# Designing a nanobody against a YgiT-type zinc finger protein

The target is a YgiT-type zinc finger protein from Moorella, or possibly one domain of it.

Target sequence: MGGSQVKRYCYWCDKDVDYRTVEKVATVEIRGVRVAYPAKIALCCECGKEIYVPGFDDANIENAQRAYREKVEKGYA

The binder is a nanobody of 115 residues, starting from: QVQLVESGGALVQPGGSLRLSCAASGFPVGVVSMRWYRQAPGKEREWVAGMESYGGSTSYEDSVKGRFTISRDDARNTVYLQMNSLKPEDTAVYYCNVAQSSKYWGQGTQVTVSS

This is the structural model for those sequences.
Amino acid sequence: MGGSQVKRYCYWCDKDVDYRTVEKVATVEIRGVRVAYPAKIALCCECGKEIYVPGFDDANIENAQRAYREKVEKGYA
Amino acid sequence: QVQLVESGGALVQPGGSLRLSCAASGFPVGVVSMRWYRQAPGKEREWVAGMESYGGSTSYEDSVKGRFTISRDDARNTVYLQMNSLKPEDTAVYYCNVAQSSKYWGQGTQVTVSS
């Protein structure tokens, strides 16, 4: 895979940069309930700080909220 | 609907302290990177502090390091910026930002540090 991806703006570096994607299971507490969800995070290849890539935050929010609804719907005791 | 409302800005004397709030609705604040920015008249908006979505690590712009602290209250779904040892150069409108709504900057909250 020799192709390049679209560069994204890094506020820290004040320029468009290459980024790498970290995908792993994250946890968060929502209304006192701890849930696990698949998280996708973009990191600037220049400075290593998290940057914005369209769609990543929306997907993470949706996955976290779905995990919360499923956990409370099942009524764990 | 994602909404961010900044509050807590005020006129304070040099050396004073102030806590800003960023109340979020429509999403849990712990799922996204939360960042504070500021913009002084005639200047570009600059980053001040951030809290990573994953792991909760914090980082600060050099001029505020040791004086400002970002924190999160999951129960209130709110992010805070505690500002201590305020200086006139900290005078600005302060904004919080959620990366998914990068086109939606709130109205911000005015901080003025003056004698």

The target's site spans helices (Asp57, Asp58, Asn60, Ile61, Ala64, Gln65), strands (Lys24, Ala26, Val28, Ile30, Tyr37, Ala39, Ile41) and loops (Tyr11, Trp12, Lys49, Glu50, Tyr52). Below, target residues are labelled as such, and all others belong to the binder. Numbering runs sequentially along each chain and follows no antibody scheme.

Each variant is built on the running best, initially the starting design. However plausible, the structures and binding effects described here are computed, not measured.

## 1. Gly26 to Ala and Tyr54 to Leu

In this variant, predicted recognition of the target is improved over the starting design. In CDR1, Gly26 only grazes target Gln65, whereas Ala26 makes a backbone hydrogen bond to it. In CDR2, Tyr54 lies against target Lys24, Ala26 and Ile41, and the smaller leucine keeps target Lys24 and Ile41. An aliphatic side chain plausibly suits this strand surface, but either substitution could explain the gain. Both are carried forward.

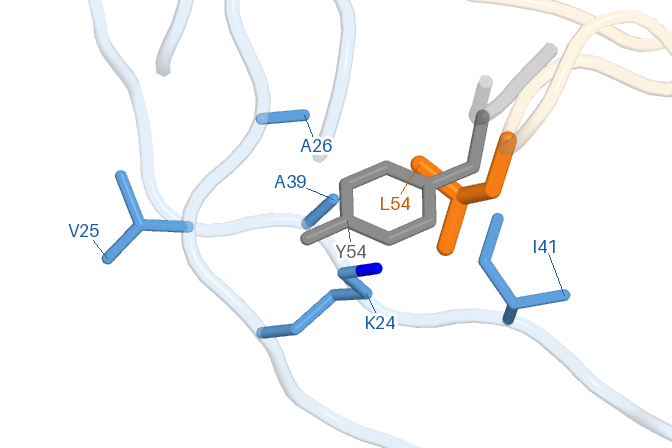
Tyr54 to Leu, with the old side chain gray, the new one orange, and target residues including Lys24, Ala26 and Ile41 blue. In every panel, a dashed line is a polar contact in that particular model; some don't hold up in repeat predictions, and the text doesn't count them.

## 2. Phe27 to His and Gln100 to Trp

Relative to the running best, these substitutions leave the predicted association about the same. His27 rests on target Ile61 as Phe27 does. In CDR3, Gln100 skims target Tyr52, Asp57, Asp58 and Ile61, while tryptophan settles against target Tyr52. The aromatic contact brings no evident net benefit, and neither substitution is kept.

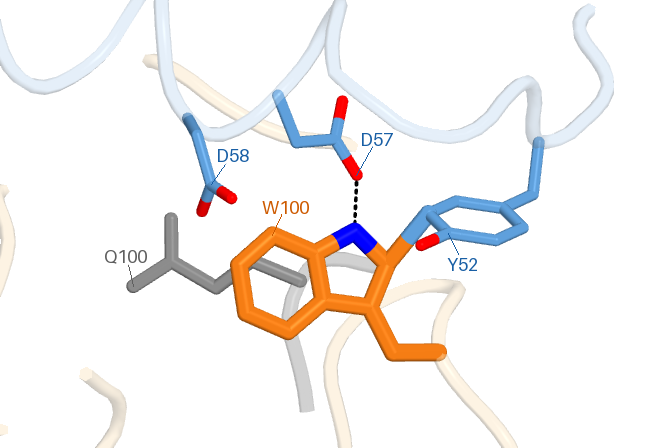
Gln100 to Trp near target Tyr52, Asp57 and Asp58, with the old binder overlaid on the new pose.

## 3. Phe27 to Tyr and Gly30 to Asn

Predicted affinity after these substitutions is greatly reduced. Beforehand, Phe27 contacts target Ile61, and Gly30 lies just within reach of target Val28 and Tyr37. Added polar bulk may fit poorly here, but the variant cannot be placed reliably on the target, so its contacts are unknown.

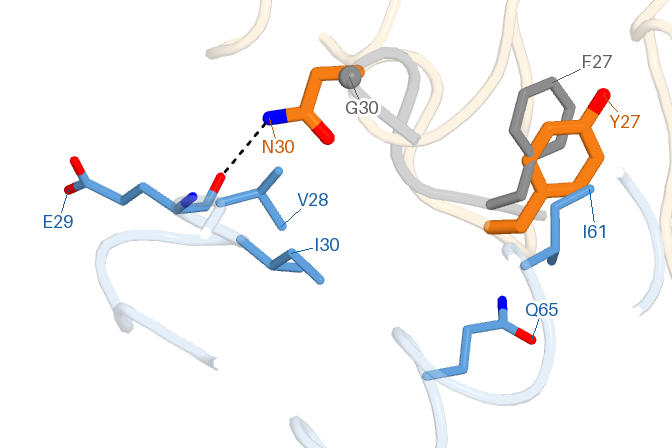
Phe27 to Tyr and Gly30 to Asn near target Val28, Ile30 and Ile61.

## 4. Glu52 to Gly and Leu54 to Tyr

In this variant, modelled recognition is poorer than in the running best. Glu52 sits against target Glu50 despite their like charges, and Leu54 contacts target Lys24 and Ile41. Glycine removes the repulsion, but it also gives up packing and may loosen CDR2. No dependable pose emerges to test that idea, and the returning tyrosine may share the cost.

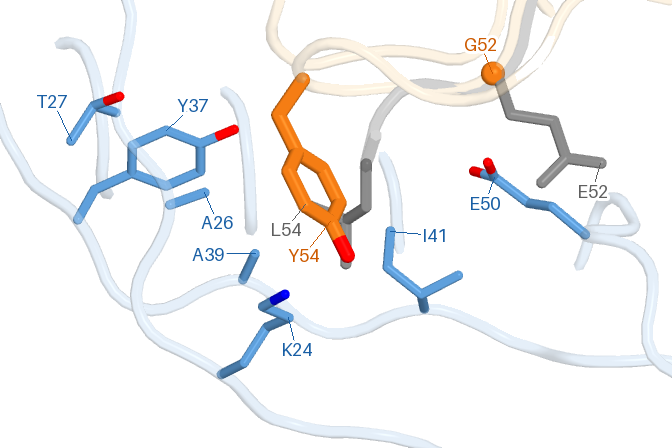
Glu52 to Gly and Leu54 to Tyr, overlaid on the earlier pose, near target Lys24, Ile41 and Glu50.

## 5. Pro28 to Thr and Glu52 to Arg

Relative to the running best, this pair greatly weakens the computed association. Arginine could in principle pair with target Glu50, but the binding geometry is unresolved. Replacing Pro28 also removes a rigid ring that lies against target Ile30 and Gln65, which might outweigh any electrostatic benefit.

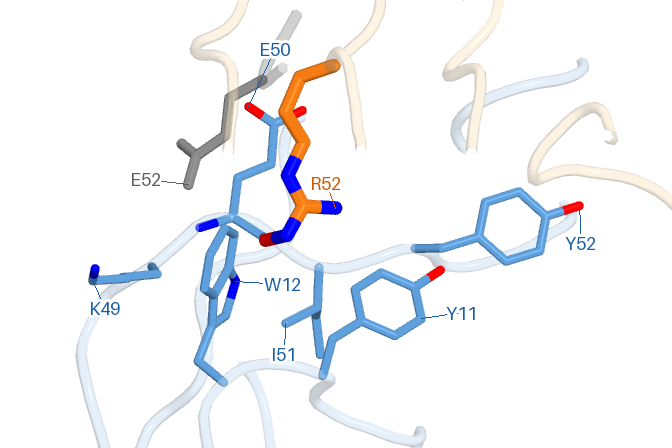
Glu52 to Arg near target Lys49, Glu50 and Tyr52.

## 6. Glu52 to Met and Leu54 to Arg

Expected affinity after these substitutions is reduced. Methionine removes the negative charge beside target Glu50, while arginine brings a positive one to where leucine meets target Lys24 and Ile41. Repulsion from that lysine is possible, although the new contacts are uncertain.

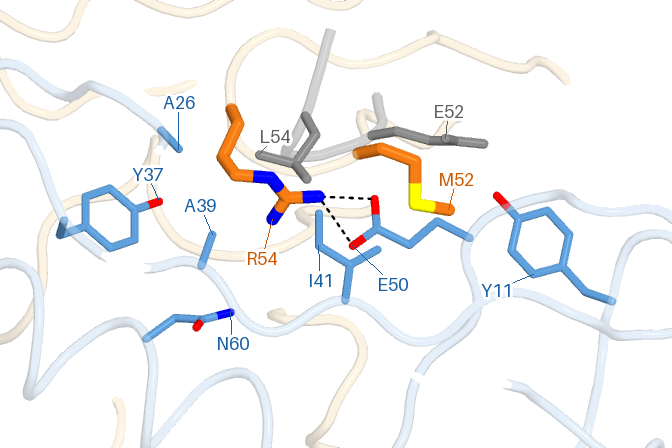
Glu52 to Met and Leu54 to Arg near target Ala26, Ile41 and Glu50.

## 7. Glu52 to His and Ser53 to Tyr

In this variant, predicted recognition is far poorer than in the running best. Both original residues engage target Glu50, Ser53 through backbone and side-chain hydrogen bonds. Tyrosine carries its hydroxyl much farther out and probably cannot reproduce that geometry. The variant has no convincing placement.

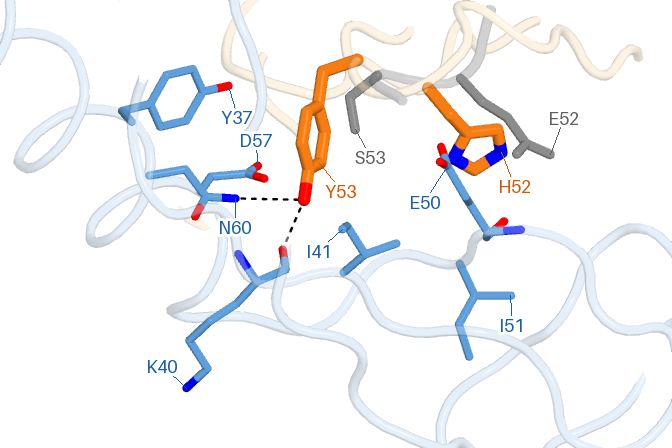
Glu52 to His and Ser53 to Tyr near target Tyr37, Ile41 and Glu50.

## 8. Val31 to Phe and Glu52 to Asn

Relative to the running best, these substitutions sharply weaken the modelled association. Val31 nestles between strand and helix, against target Val28, Tyr37, Asn60 and Ile61. A phenyl ring may overfill that space, and asparagine shortens the side chain facing target Glu50. Without a trustworthy pose, the cause stays open.

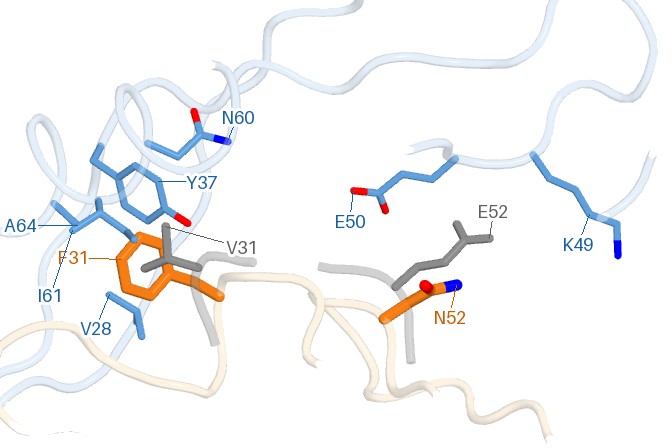
Val31 to Phe and Glu52 to Asn near target Val28, Tyr37, Glu50 and Ile61.

## 9. Val31 to Trp and Ser102 to Ile

Computed affinity after this pair is greatly reduced. Tryptophan is bulkier still for the space between target Val28, Tyr37 and Ile61, while isoleucine replaces a serine that only brushes target Tyr52. Crowding at position 31 is a reasonable inference, though no clear binding arrangement emerges.

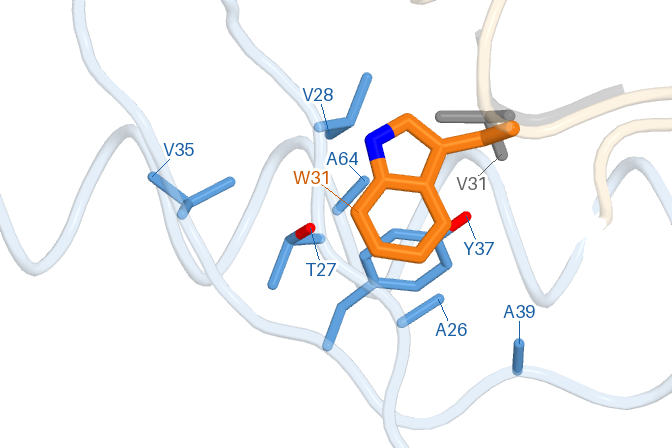
Val31 to Trp, overlaid on the earlier pose, near target Val28, Tyr37 and Ala64.

## 10. Glu52 to Asn and Leu54 to Tyr

In this variant, expected recognition is poorer than in the running best. Its placement is uncertain, so the old contacts with target Glu50, Lys24 and Ile41 cannot be followed. The outcome resembles variant 4, but both remove Glu52 and restore Tyr54, leaving those effects entangled.

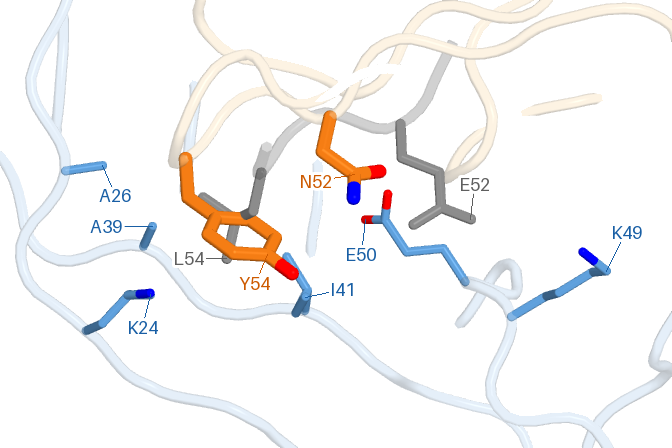
Glu52 to Asn and Leu54 to Tyr near target Lys24, Ile41 and Glu50.

## 11. Val31 to Leu and Ser33 to Ala

Relative to the running best, this pair greatly weakens the predicted association. Leucine is longer than valine and branches differently, so it may fit poorly beside target Val28 and Tyr37. Alanine removes the hydroxyl of Ser33, which contacts target Glu50. Both substitutions look conservative, yet together they leave no well-defined pose.

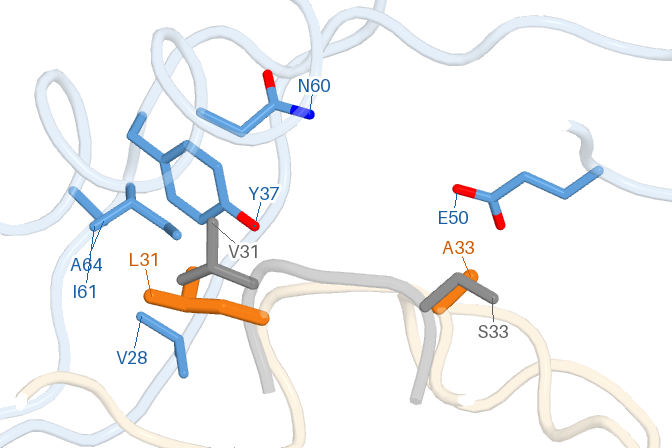
Val31 to Leu and Ser33 to Ala near target Val28, Tyr37 and Glu50.

## 12. Glu52 to Gly and Ser53 to Asn

Modelled affinity after these substitutions is reduced. Both alter residues that hold target Glu50. Asparagine can donate hydrogen bonds, but perhaps not at serine's short reach. The complex is too uncertain to show what replaces the old contacts.

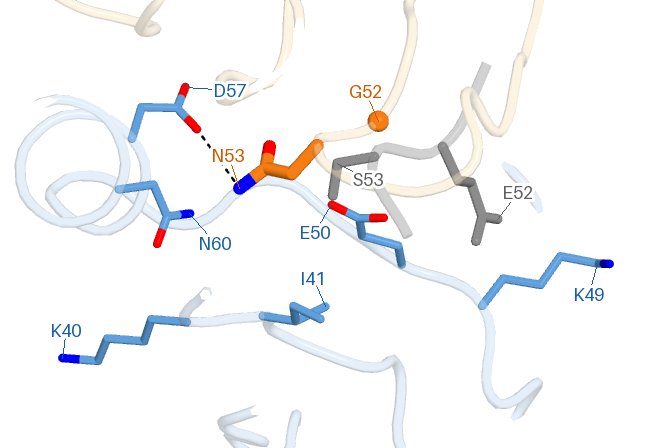
Glu52 to Gly and Ser53 to Asn near target Ile41, Lys49 and Glu50.

## 13. Val31 to Met and Ser102 to Ile

In this variant, computed recognition is far poorer than in the running best, and the pose is again unresolved. Even flexible methionine may be too long for valine's place against target Val28, Tyr37 and Ile61. However, Ser102 beside target Tyr52 also changes, as in variant 9, and could contribute to both losses.

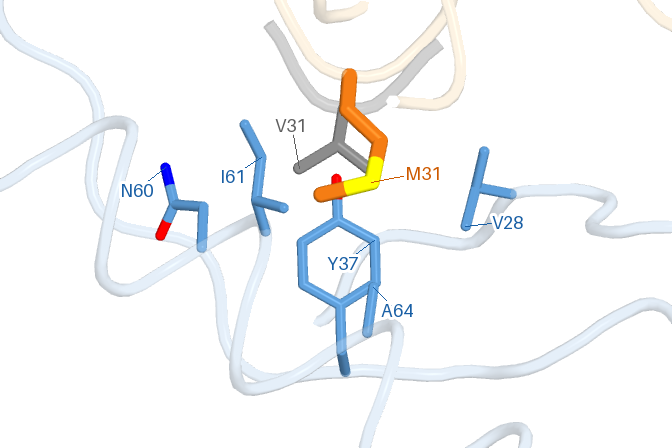
Val31 to Met near target Val28, Tyr37 and Ile61.

## 14. Arg35 to His and Gln100 to Met

Relative to the running best, still variant 1, this pair greatly strengthens the predicted association. Arg35 hydrogen-bonds to the backbone of target Glu50, whereas His35 has no persistent target contact. Met100 exchanges glutamine's glancing contacts for packing against target Tyr11 and Trp12, whose aromatic rings suit a flexible, nonpolar side chain.

Elsewhere, Pro28 gains target Val28, Ser101 gains target Tyr52, Leu54 trades target Lys24 for target Ala26, and Val31 loses target Asn60. Methionine's packing is an appealing explanation, but removing arginine may also help. Both substitutions are carried forward.

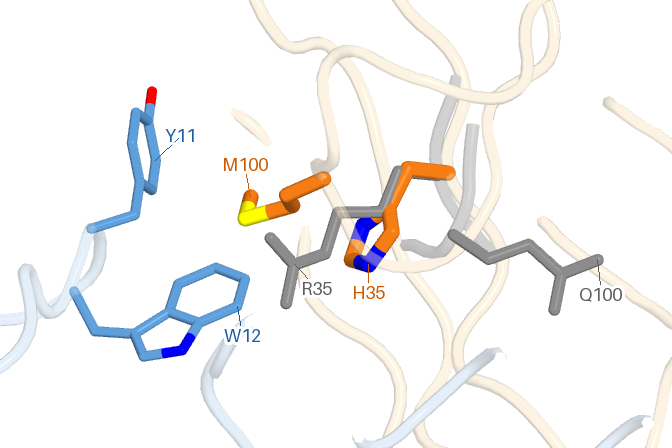
Arg35 to His and Gln100 to Met near target Tyr11 and Trp12, with the old binder overlaid on the new pose.

## 15. Leu54 to Val and Ser101 to Asp

Predicted affinity after these substitutions is greatly reduced. Val54 keeps target Ile41 and adds a backbone hydrogen bond to target Glu50, but loses target Ala26. Asp101 gives up serine's contact with target Tyr52.

The binder shifts: Pro28 loses target Val28, Met100 loses target Trp12, and Ala99 moves from target Asp57 to target Tyr52. New contacts of Val31 with target Asn60 and His35 with target Tyr11 apparently do not compensate.

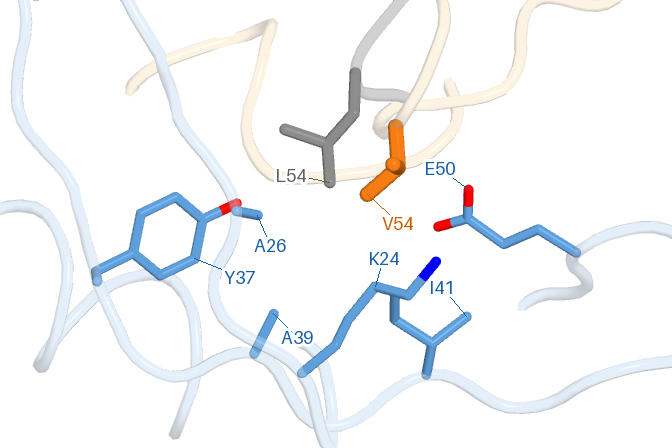
Leu54 to Val near target Ala26, Ile41 and Glu50.

## 16. Pro28 to Gln and Ser59 to Val

In this variant, modelled recognition is far poorer than in the running best. Pro28 fits against target Val28 and Ile30, whereas glutamine merely skims them and target Glu29 and Gln65. Position 59 contacts target Trp12 either way, and Val31 regains target Asn60. Losing proline's compact nonpolar contact seems the likelier cause.

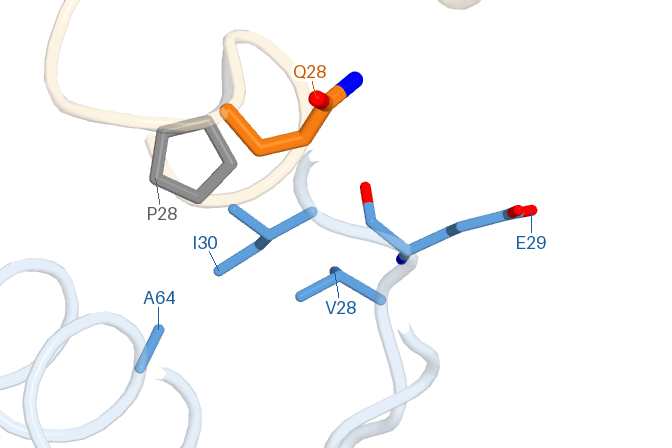
Pro28 to Gln near target Val28, Glu29 and Ile30.

## 17. Leu54 to Tyr and Met100 to Gln

Relative to the running best, these reversions greatly weaken the computed association. Tyr54 keeps target Ile41 and forms a backbone hydrogen bond to target Glu50, but loses target Ala26. Gln100 only grazes target Tyr11, giving up methionine's packing there and on target Trp12. Ala99 loses target Asp57, while Val31 gains target Asn60 and His35 gains target Tyr11. His35 remains, so it appears insufficient to sustain the earlier gain without Leu54, Met100 or both.

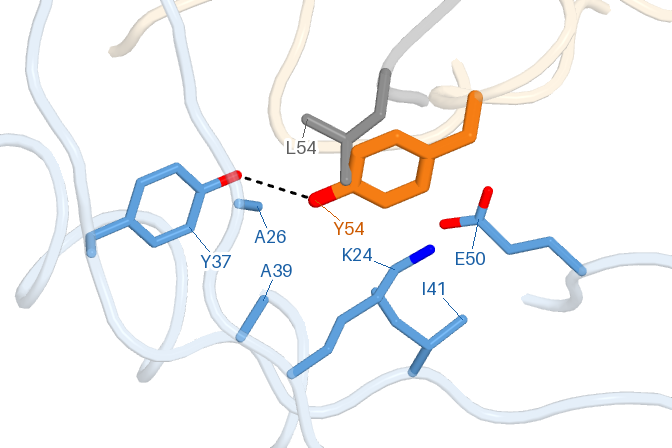
Leu54 to Tyr near target Ala26, Ile41 and Glu50.

## 18. Ala26 to Gly and Gly30 to Ser

Expected affinity after these substitutions is improved. Gly26 retains the backbone hydrogen bond to target Gln65, which therefore does not require alanine. Ser30 lightly touches target Val28, where glycine has no lasting contact, and Tyr104 gains packing against target Asp58. These small changes do not clearly explain the gain. Both substitutions are kept.

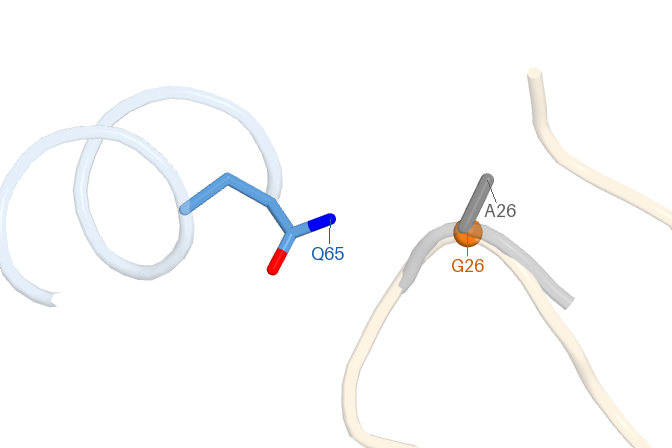
Ala26 to Gly near target Gln65.

## What this target wants from a binder

Variant 18 is the best design overall, with a confidently modelled interface and far better predicted binding than the start. Its net substitutions are Gly30 to Ser, Arg35 to His, Tyr54 to Leu and Gln100 to Met.

Final sequence: QVQLVESGGALVQPGGSLRLSCAASGFPVSVVSMHWYRQAPGKEREWVAGMESLGGSTSYEDSVKGRFTISRDDARNTVYLQMNSLKPEDTAVYYCNVAMSSKYWGQGTQVTVSS

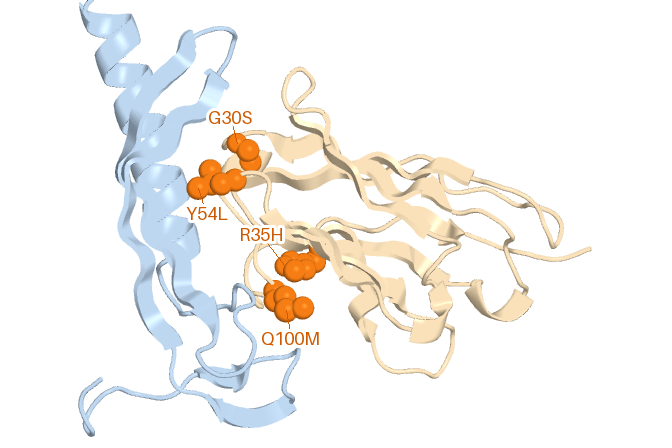
The whole final complex, with the target pale blue, the binder pale orange and side chains that differ from the start as orange spheres.

In CDR1, the predictions favor compact nonpolar side chains: Pro28 on target Val28 and Ile30, and Val31 among target Val28, Tyr37, Asn60 and Ile61. Phe27 and Val32 also cover target Ile61.

In CDR2, they favor leucine at position 54, reaching target Ala26, and a small hydrogen-bonding serine at 53 for target Glu50. Glu52 packs against that glutamate and, in the final design, hydrogen-bonds to its backbone. Every variant replacing Glu52 is predicted to bind less well, so nearby like charges are not reason enough to remove it.

In CDR3, they favor a flexible nonpolar Met100, alongside His35 in CDR1. The methionine joins framework Trp47 on target Tyr11 and Trp12. Ser101 contacts target Tyr52, while target Asp58 takes a salt bridge from Lys103 and a hydrogen bond from Tyr104.

The predictions disfavor variants with larger residues at 31 or 53, polar replacements for Pro28, tyrosine, arginine or valine at 54, or aspartate at 101. Because every variant changes two positions, each single-position preference remains an inference.